# Designing a nanobody against V-type ATP synthase subunit F

The target is V-type ATP synthase subunit F from Actinomycetes.

Target sequence: MSRHGVVVALGEEERVQGFALAGVRVVPAQDGTSVLEAWRELAPDAVVVILTRKAAQALGTRVRDSAALTVVLPR

Starting nanobody, numbered sequentially along the chain: QVQLQESGGGLVQAGGSLRLSCAASGSISSGDLMGWYRQAPGKQREFVAISIGGKTNEAGSVKGRFTISRDNAKNTVYLQMNSLEPEDTAVYYCNVFVGNAAYWGQGTQVTVSA

Co-folded model of the target and the binder:
């Protein structure tokens, strides 16, 4: 069984950095290549991934490959 | 500025249930993050449950036993805790992330006795 889980925020640093103060693991990624790399390395303990719009666009349908709940920020 | 007030903690026997509440002041929409974390003595704070963007999820260790819910009209998030185990003993904190700022409650103690 899963022992724990984390919330991850992935995307442009200026958009995601503040989430660190809310107990969220921040993964800055400024372009599509960085987003794809971070996604591939996403820890199996991520249960929620908060994505910037640009990060979500770079991932496209890949978000369906994760068991984690994905949420796209409105701006 | 957002202020948070947790309630609902206490002492309960293993197998029992508790419902935590966290009321937030100010304007918080369903798109804003509201969540629950917990910290046991000598351990790091760990994720319990989150409500964001109209979606919810719970940490794997509590999934099926704990359920987060939210009443947006009251700016209140709840944590229904069933089938409690001694390992659930901790201080439970609610938090919100709104307007690029994080806010935390002061915590409510949950103690689960064997």
């Amino acid at each position: 069984m899963s022992r724990h889980g984390v919330v991850v925020a992935l995307g442009e640093e200026e958009r995601v950095q503040g989430f660190a103060l809310a107990g969220v693991r921040v993964v800055p990624a400024q372009d599509g290549t960085s987003v794809l790399e971070a996604w591939r390395e996403l820890a199996p303990d991520a249960v929620v991934v908060i994505l910037t719009r640009k990060a979500a666009q770079a991932l496209g349908t890949r978000v369906r490959d994760s068991a984690a709940l994905t949420v796209v920020l409105p701006r | 500025q957002v202020q948070l007030q947790e309630s609902g903690g206490g002492l309960v026997q293993a197998g029992g249930s508790l419902r935590l509440s966290c009321a937030a002041s100010g304007s918080i929409s369903s798109g804003d993050l509201m969540g629950w974390y917990r910290q046991a003595p000598g351990k790091q704070r760990e994720f319990v449950a989150i409500s964001i963007g109209g979606k919810t999820n719970e940490a794997g260790s509590v999934k099926g036993r704990f359920t987060i819910s939210r009443d947006n009209a009251k700016n209140t998030v709840y944590l229904q805790m069933n089938s409690l185990e001694p390992e659930d003993t901790a201080v439970y904190y609610c938090n919100v992330f709104v307007g690029n700022a994080a806010y935390w409650g002061q915590g409510t103690q949950v103690t689960v006795s064997a």

All structures and outcomes here are computed predictions, not measurements.

## Candidate 1

Problem: Binder N95, in CDR3, hydrogen-bonds to the backbone of target A22. With N95F, is the complex predicted to be more or less stable?

Solution: Far less stable, and the starting nanobody remains the working design. No reliable pose emerges. Phenylalanine cannot make that hydrogen bond, and its ring may crowd the target's helix.

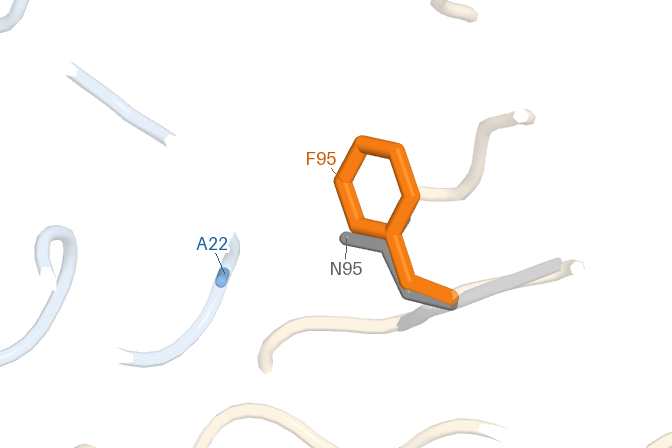
N95F beside target A22, with the old side chain gray, the new one orange and target residues blue. Dashes in these pictures mark polar contacts in a single prediction; some don't hold up in repeat predictions, and the text doesn't count them.

## Candidate 2

Problem: Binder I52, in CDR2, rests against target I50 and V71, while A102, in CDR3, meets target L21 and A22. Is I52F+A102T predicted to help or harm binding?

Solution: It harms predicted binding greatly and is dropped. The model cannot place the binder with confidence. Both replacements add bulk at existing contacts, so either might obstruct the fit.

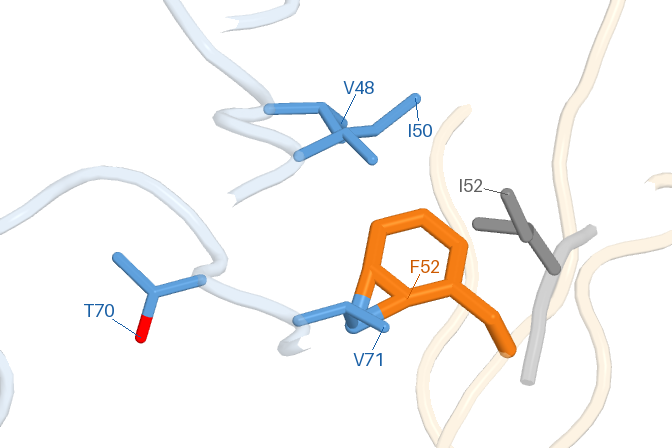
I52F with target V48, I50, T70 and V71.

## Candidate 3

Problem: Binder L33, in CDR1, lies against target F19. Is the L33M variant predicted to bind more tightly or more loosely than the working design?

Solution: More tightly, so L33M is carried forward. M33 keeps target F19 and also reaches V24. Its longer, flexible side chain probably covers more of this hydrophobic patch.

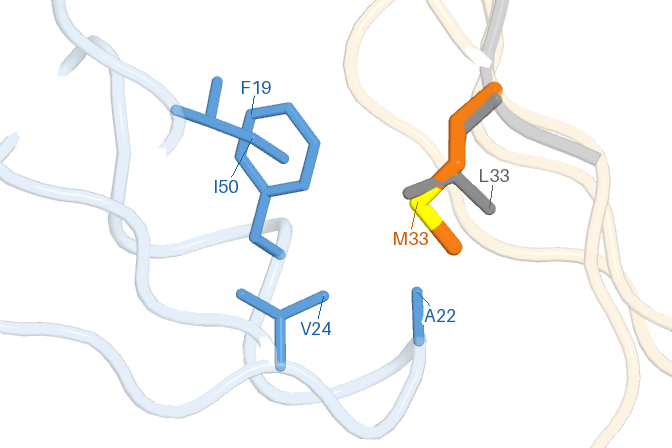
L33M with target F19, A22, V24 and I50.

## Candidate 4

Problem: Binder K55, in CDR2, contacts target L69 and hydrogen-bonds to the T70 backbone. G99, in CDR3, has no lasting target contact. Does K55R+G99D improve predicted binding?

Solution: Yes, predicted binding goes up, and both replacements are kept. R55 preserves the old contacts and adds target V71, while D99 makes no consistent contact. The extra packing may explain the gain, but neither replacement is tested alone.

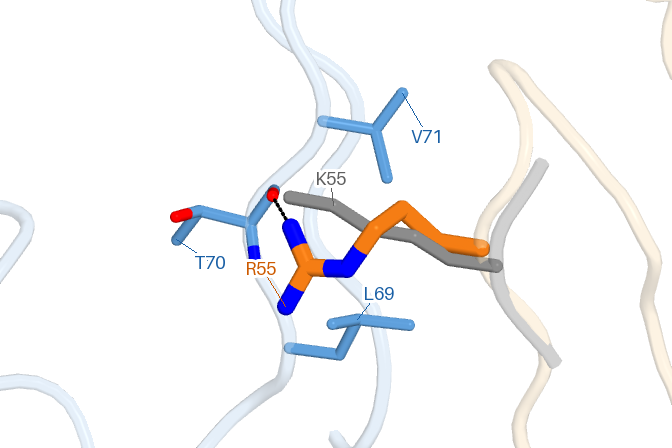
K55R with target L69, T70 and V71.

## Candidate 5

Problem: In CDR2, binder I52 contacts target I50 and V71, and T56 grazes target L69. Is I52K+T56V worth pursuing for predicted binding?

Solution: No, it is predicted to bind far worse and is set aside. Its pose is uncertain. Burying lysine's charge against hydrophobic residues is a plausible cause, though T56V may contribute.

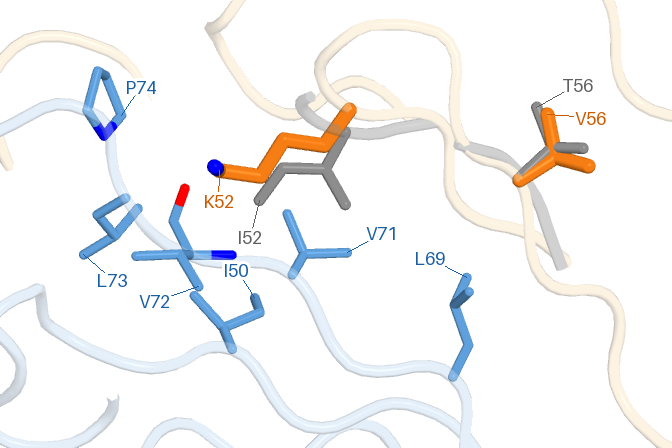
I52K+T56V with target I50, L69, V71 and their neighbors.

## Candidate 6

Problem: Binder I52 still meets target I50 and V71, and its CDR2 neighbor G53 just brushes V71. Assume I52V+G53Y is introduced. Is binding predicted to drop?

Solution: Yes, sharply, so the working design stands. Y53 lies against target V71, L73 and P74, but the shorter V52 loses target I50. Binder F47 also loses its backbone hydrogen bond to target H4, and binder N57 leaves target V48. Either replacement may shift the binder enough to outweigh the new contacts.

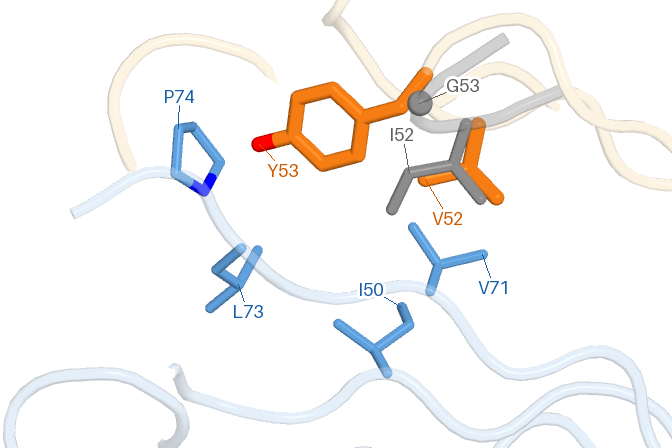
I52V+G53Y with target I50, V71, L73 and P74.

## Candidate 7

Problem: In CDR3, binder F97 covers target G18, F19 and A22, and A102 sits against target L21 and A22. Would F97L+A102K make the modelled complex more or less stable?

Solution: Much less stable, and neither replacement is kept. No dependable pose appears. Losing the ring or putting a long, charged side chain against the hydrophobic helix face could each be responsible.

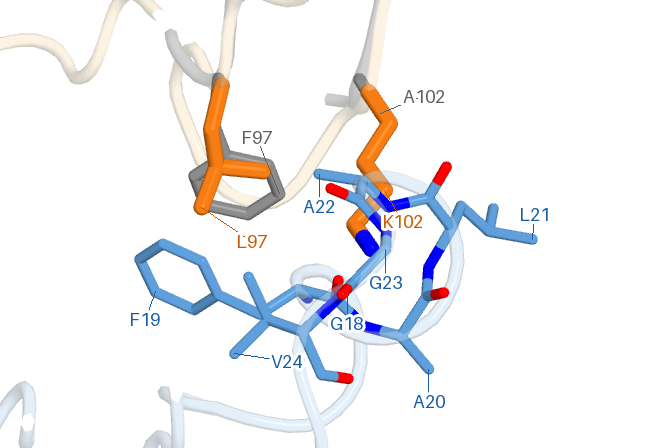
F97L+A102K with target residues G18 through V24.

## Candidate 8

Problem: Binder F97 contacts target G18, F19 and A22. Is F97L by itself predicted to help or harm binding?

Solution: It harms predicted binding severely, so F97 stays. L97 touches the same residues, and binder N100 even gains packing on target G18 and hydrogen bonds to the E14 and G18 backbones. These contacts do not explain the loss. Perhaps a flat ring fits better over the space that glycine leaves on the helix.

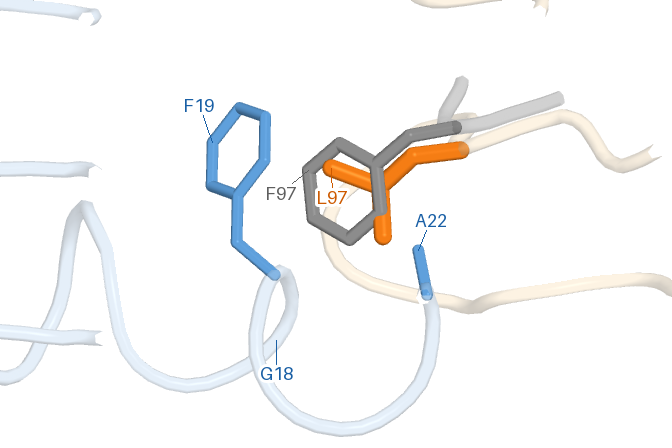
F97L with target G18, F19 and A22.

## Candidate 9

Problem: Binder I50, in CDR2, sits on the target's strand residues V7 and V48. Is I50M predicted to be a tighter or looser binder than the working design?

Solution: Far looser, and it is discarded. The model finds no convincing pose. Methionine is also hydrophobic, so this site probably depends on isoleucine's compact, branched shape.

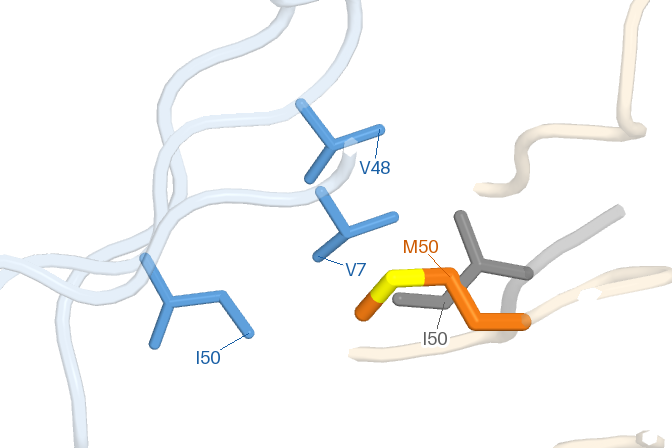
I50M with target V7, V48 and I50.

## Candidate 10

Problem: In CDR2, binder G53 skims target V71, while R55 contacts target L69 and V71 and hydrogen-bonds to the T70 backbone. Does G53A+R55V improve predicted binding?

Solution: Yes, and both replacements join the working design. A53 still only skims target V71. V55 keeps L69 and V71 but gives up the hydrogen bond, which appears dispensable. Valine may suit this hydrophobic strand, or alanine may steady the loop; their effects are not separated.

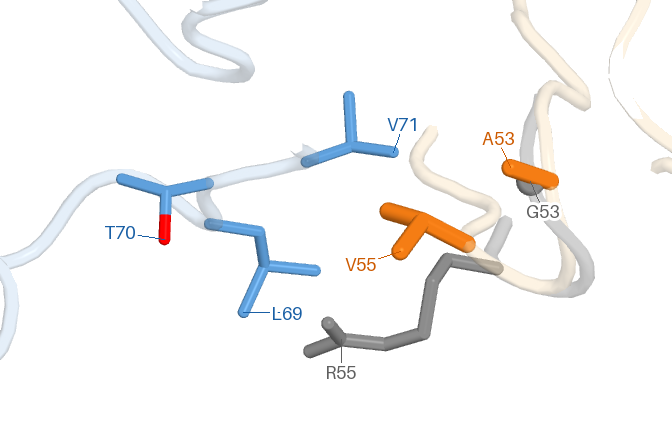
G53A+R55V with target L69, T70 and V71.

## Candidate 11

Problem: Binder N57, in CDR2, hydrogen-bonds to the backbone of target V47 and touches V48 and L69. Is N57Y worth pursuing for predicted binding?

Solution: Yes, it is predicted to bind better and is carried forward. Y57 trades the hydrogen bond for packing across target V47, V48 and L69. Binder I50 loses target V48, and backbone hydrogen bonds to target A22 and H4, from binder Y37 and G60 respectively, disappear. The ring's broad hydrophobic coverage probably outweighs these losses.

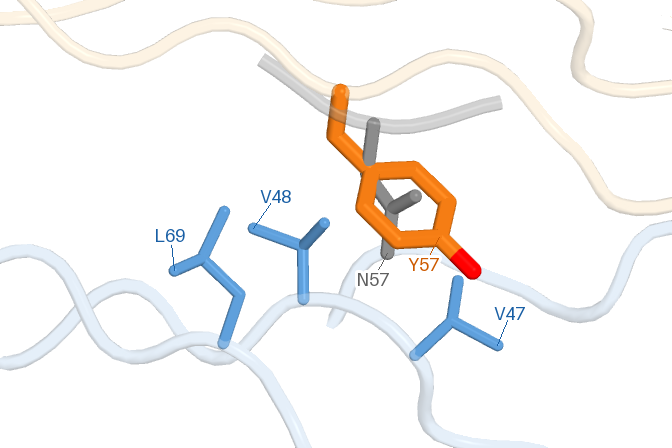
N57Y with target V47, V48 and L69.

## Candidate 12

Problem: Binder D32, in CDR1, makes slight contact with target R75, and binder I50 now rests on target V7. Assume D32E+I50F is introduced. Is binding predicted to drop?

Solution: Yes, steeply, and the pair is rejected. The binder has no trustworthy pose. Given the earlier I50M result, a poor fit at position 50 is the likelier cause, though this pair cannot establish that.

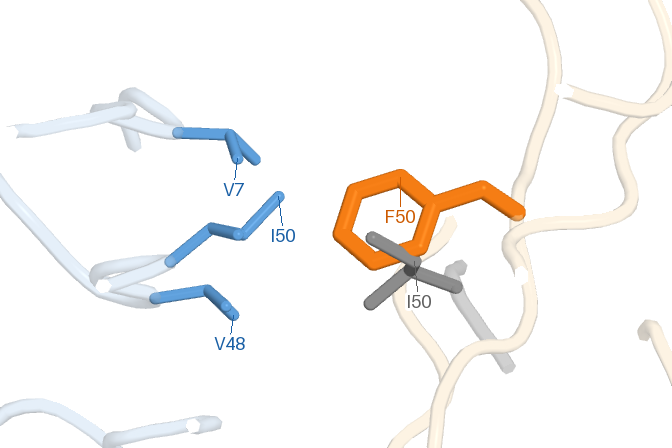
I50F with target V7, V48 and I50.

## Candidate 13

Problem: Binder N100, in CDR3, lightly touches target E14, R15 and G18. With N100R, is the complex predicted to be more or less stable?

Solution: Less stable, so N100 stays. Although target E14 offers an opposite charge, R100 ends up close to target R15. Repulsion between the arginines is the likely cost.

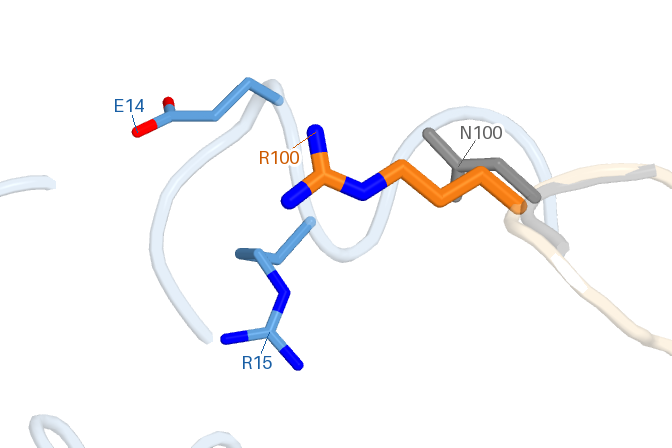
N100R with target E14 and R15.

## Candidate 14

Problem: The working design now includes A53, V55 and Y57, and its F97 still covers target G18, F19 and A22. Is F97L predicted to help or harm binding in this setting?

Solution: It again harms predicted binding greatly and is dropped. L97 holds target G18 and F19 but loses A22. Binder I52 gains target F19, and binder Y37 and N100 gain hydrogen bonds to the target's A22 and G18 backbones, respectively. These apparently cannot make up for the ring.

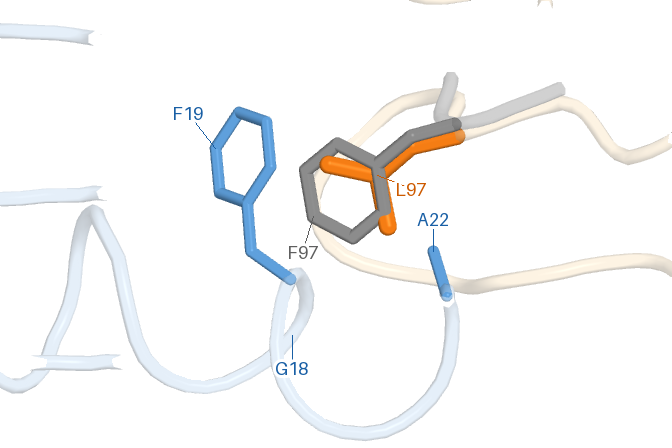
F97L with target G18, F19 and A22.

## Candidate 15

Problem: Binder D32 has only marginal contact with target R75. Is D32E alone predicted to bind more tightly or more loosely than the working design?

Solution: Neither; predicted affinity is about the same, and D32 stays. E32 finds no lasting partner, and binder F97 loses target A22 at no evident cost. Position 32 seems peripheral, which points to I50F as the main trouble in candidate 12.

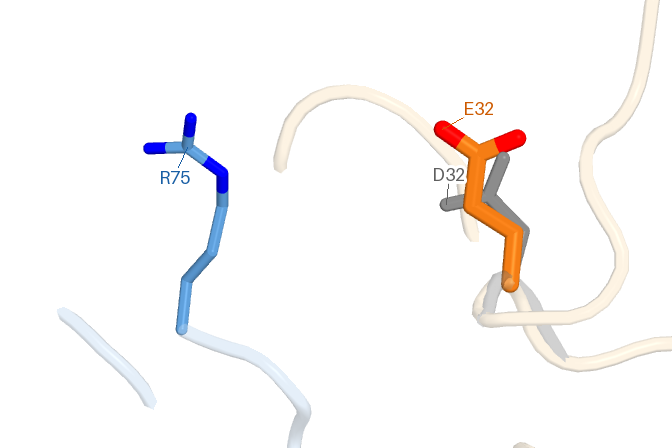
D32E with target R75.

## Candidate 16

Problem: Binder A59, in CDR2, rests against target H4. Does A59S improve predicted binding?

Solution: No, it is predicted to bind worse, so A59 stays. S59 makes no stable target contact, and binder F47 loses its backbone hydrogen bond to target H4. Serine's hydroxyl may prefer water, loosening the hold on the target's N-terminal loop.

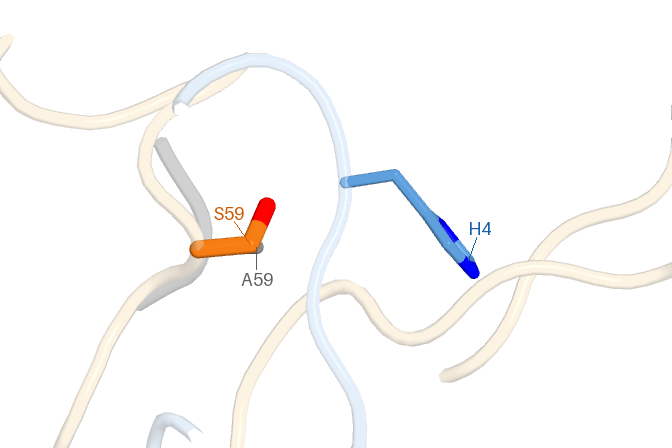
A59S with target H4.

## The final design

The best design is candidate 11, which differs from the start by L33M+G53A+K55V+N57Y+G99D. It is predicted to bind far better than the start, with a confidently modelled interface.

Final sequence: QVQLQESGGGLVQAGGSLRLSCAASGSISSGDMMGWYRQAPGKQREFVAISIAGVTYEAGSVKGRFTISRDNAKNTVYLQMNSLEPEDTAVYYCNVFVDNAAYWGQGTQVTVSA

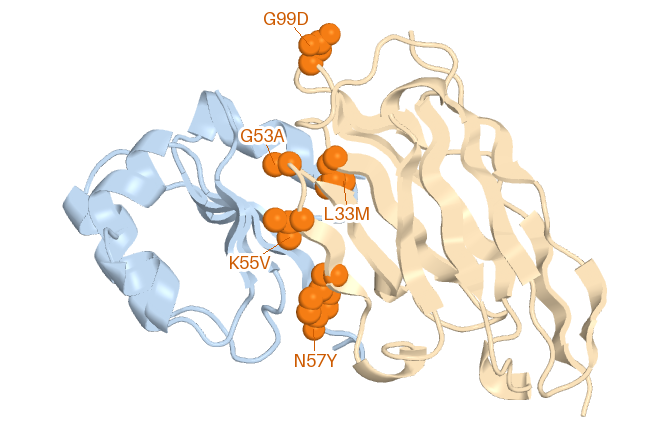
The final complex, with the target pale blue, the binder pale orange and side chains that differ from the start as orange spheres.

## What this target wants from a binder

The predictions favor close hydrophobic fit on two surfaces. On and beside the target's helix, from G18 to V24, they favor phenylalanine's ring at binder position 97 and methionine at 33. Binder A102 packs here too, while Y37, N95 and W104 hydrogen-bond to the target backbone. Of these four, only N95 is replaced alone, and its small polar side chain is strongly preferred to phenylalanine.

On the target's strand surface, formed by V7, V48, I50, L69 and V71 with neighboring V47, the predictions favor isoleucine at binder position 50 and tyrosine at 57. Valine at 55 with alanine at 53 is favored as a pair. Isoleucine is the safest choice at 52, although every alternative comes with a second replacement.

At the edges, binder E46, F47, A59 and S61 hold target H4, with alanine preferred to serine at 59. In the final model, binder E87 and D99 form salt bridges with target R3 and R75, respectively, though neither bridge's contribution is isolated.

The predictions argue against reshaping binder position 50, removing the ring at 97, putting a bulky nonpolar group at 95, or bringing a positive charge near target R15. Extra contacts alone are a poor guide, since several candidates gain them and are still predicted to bind far worse.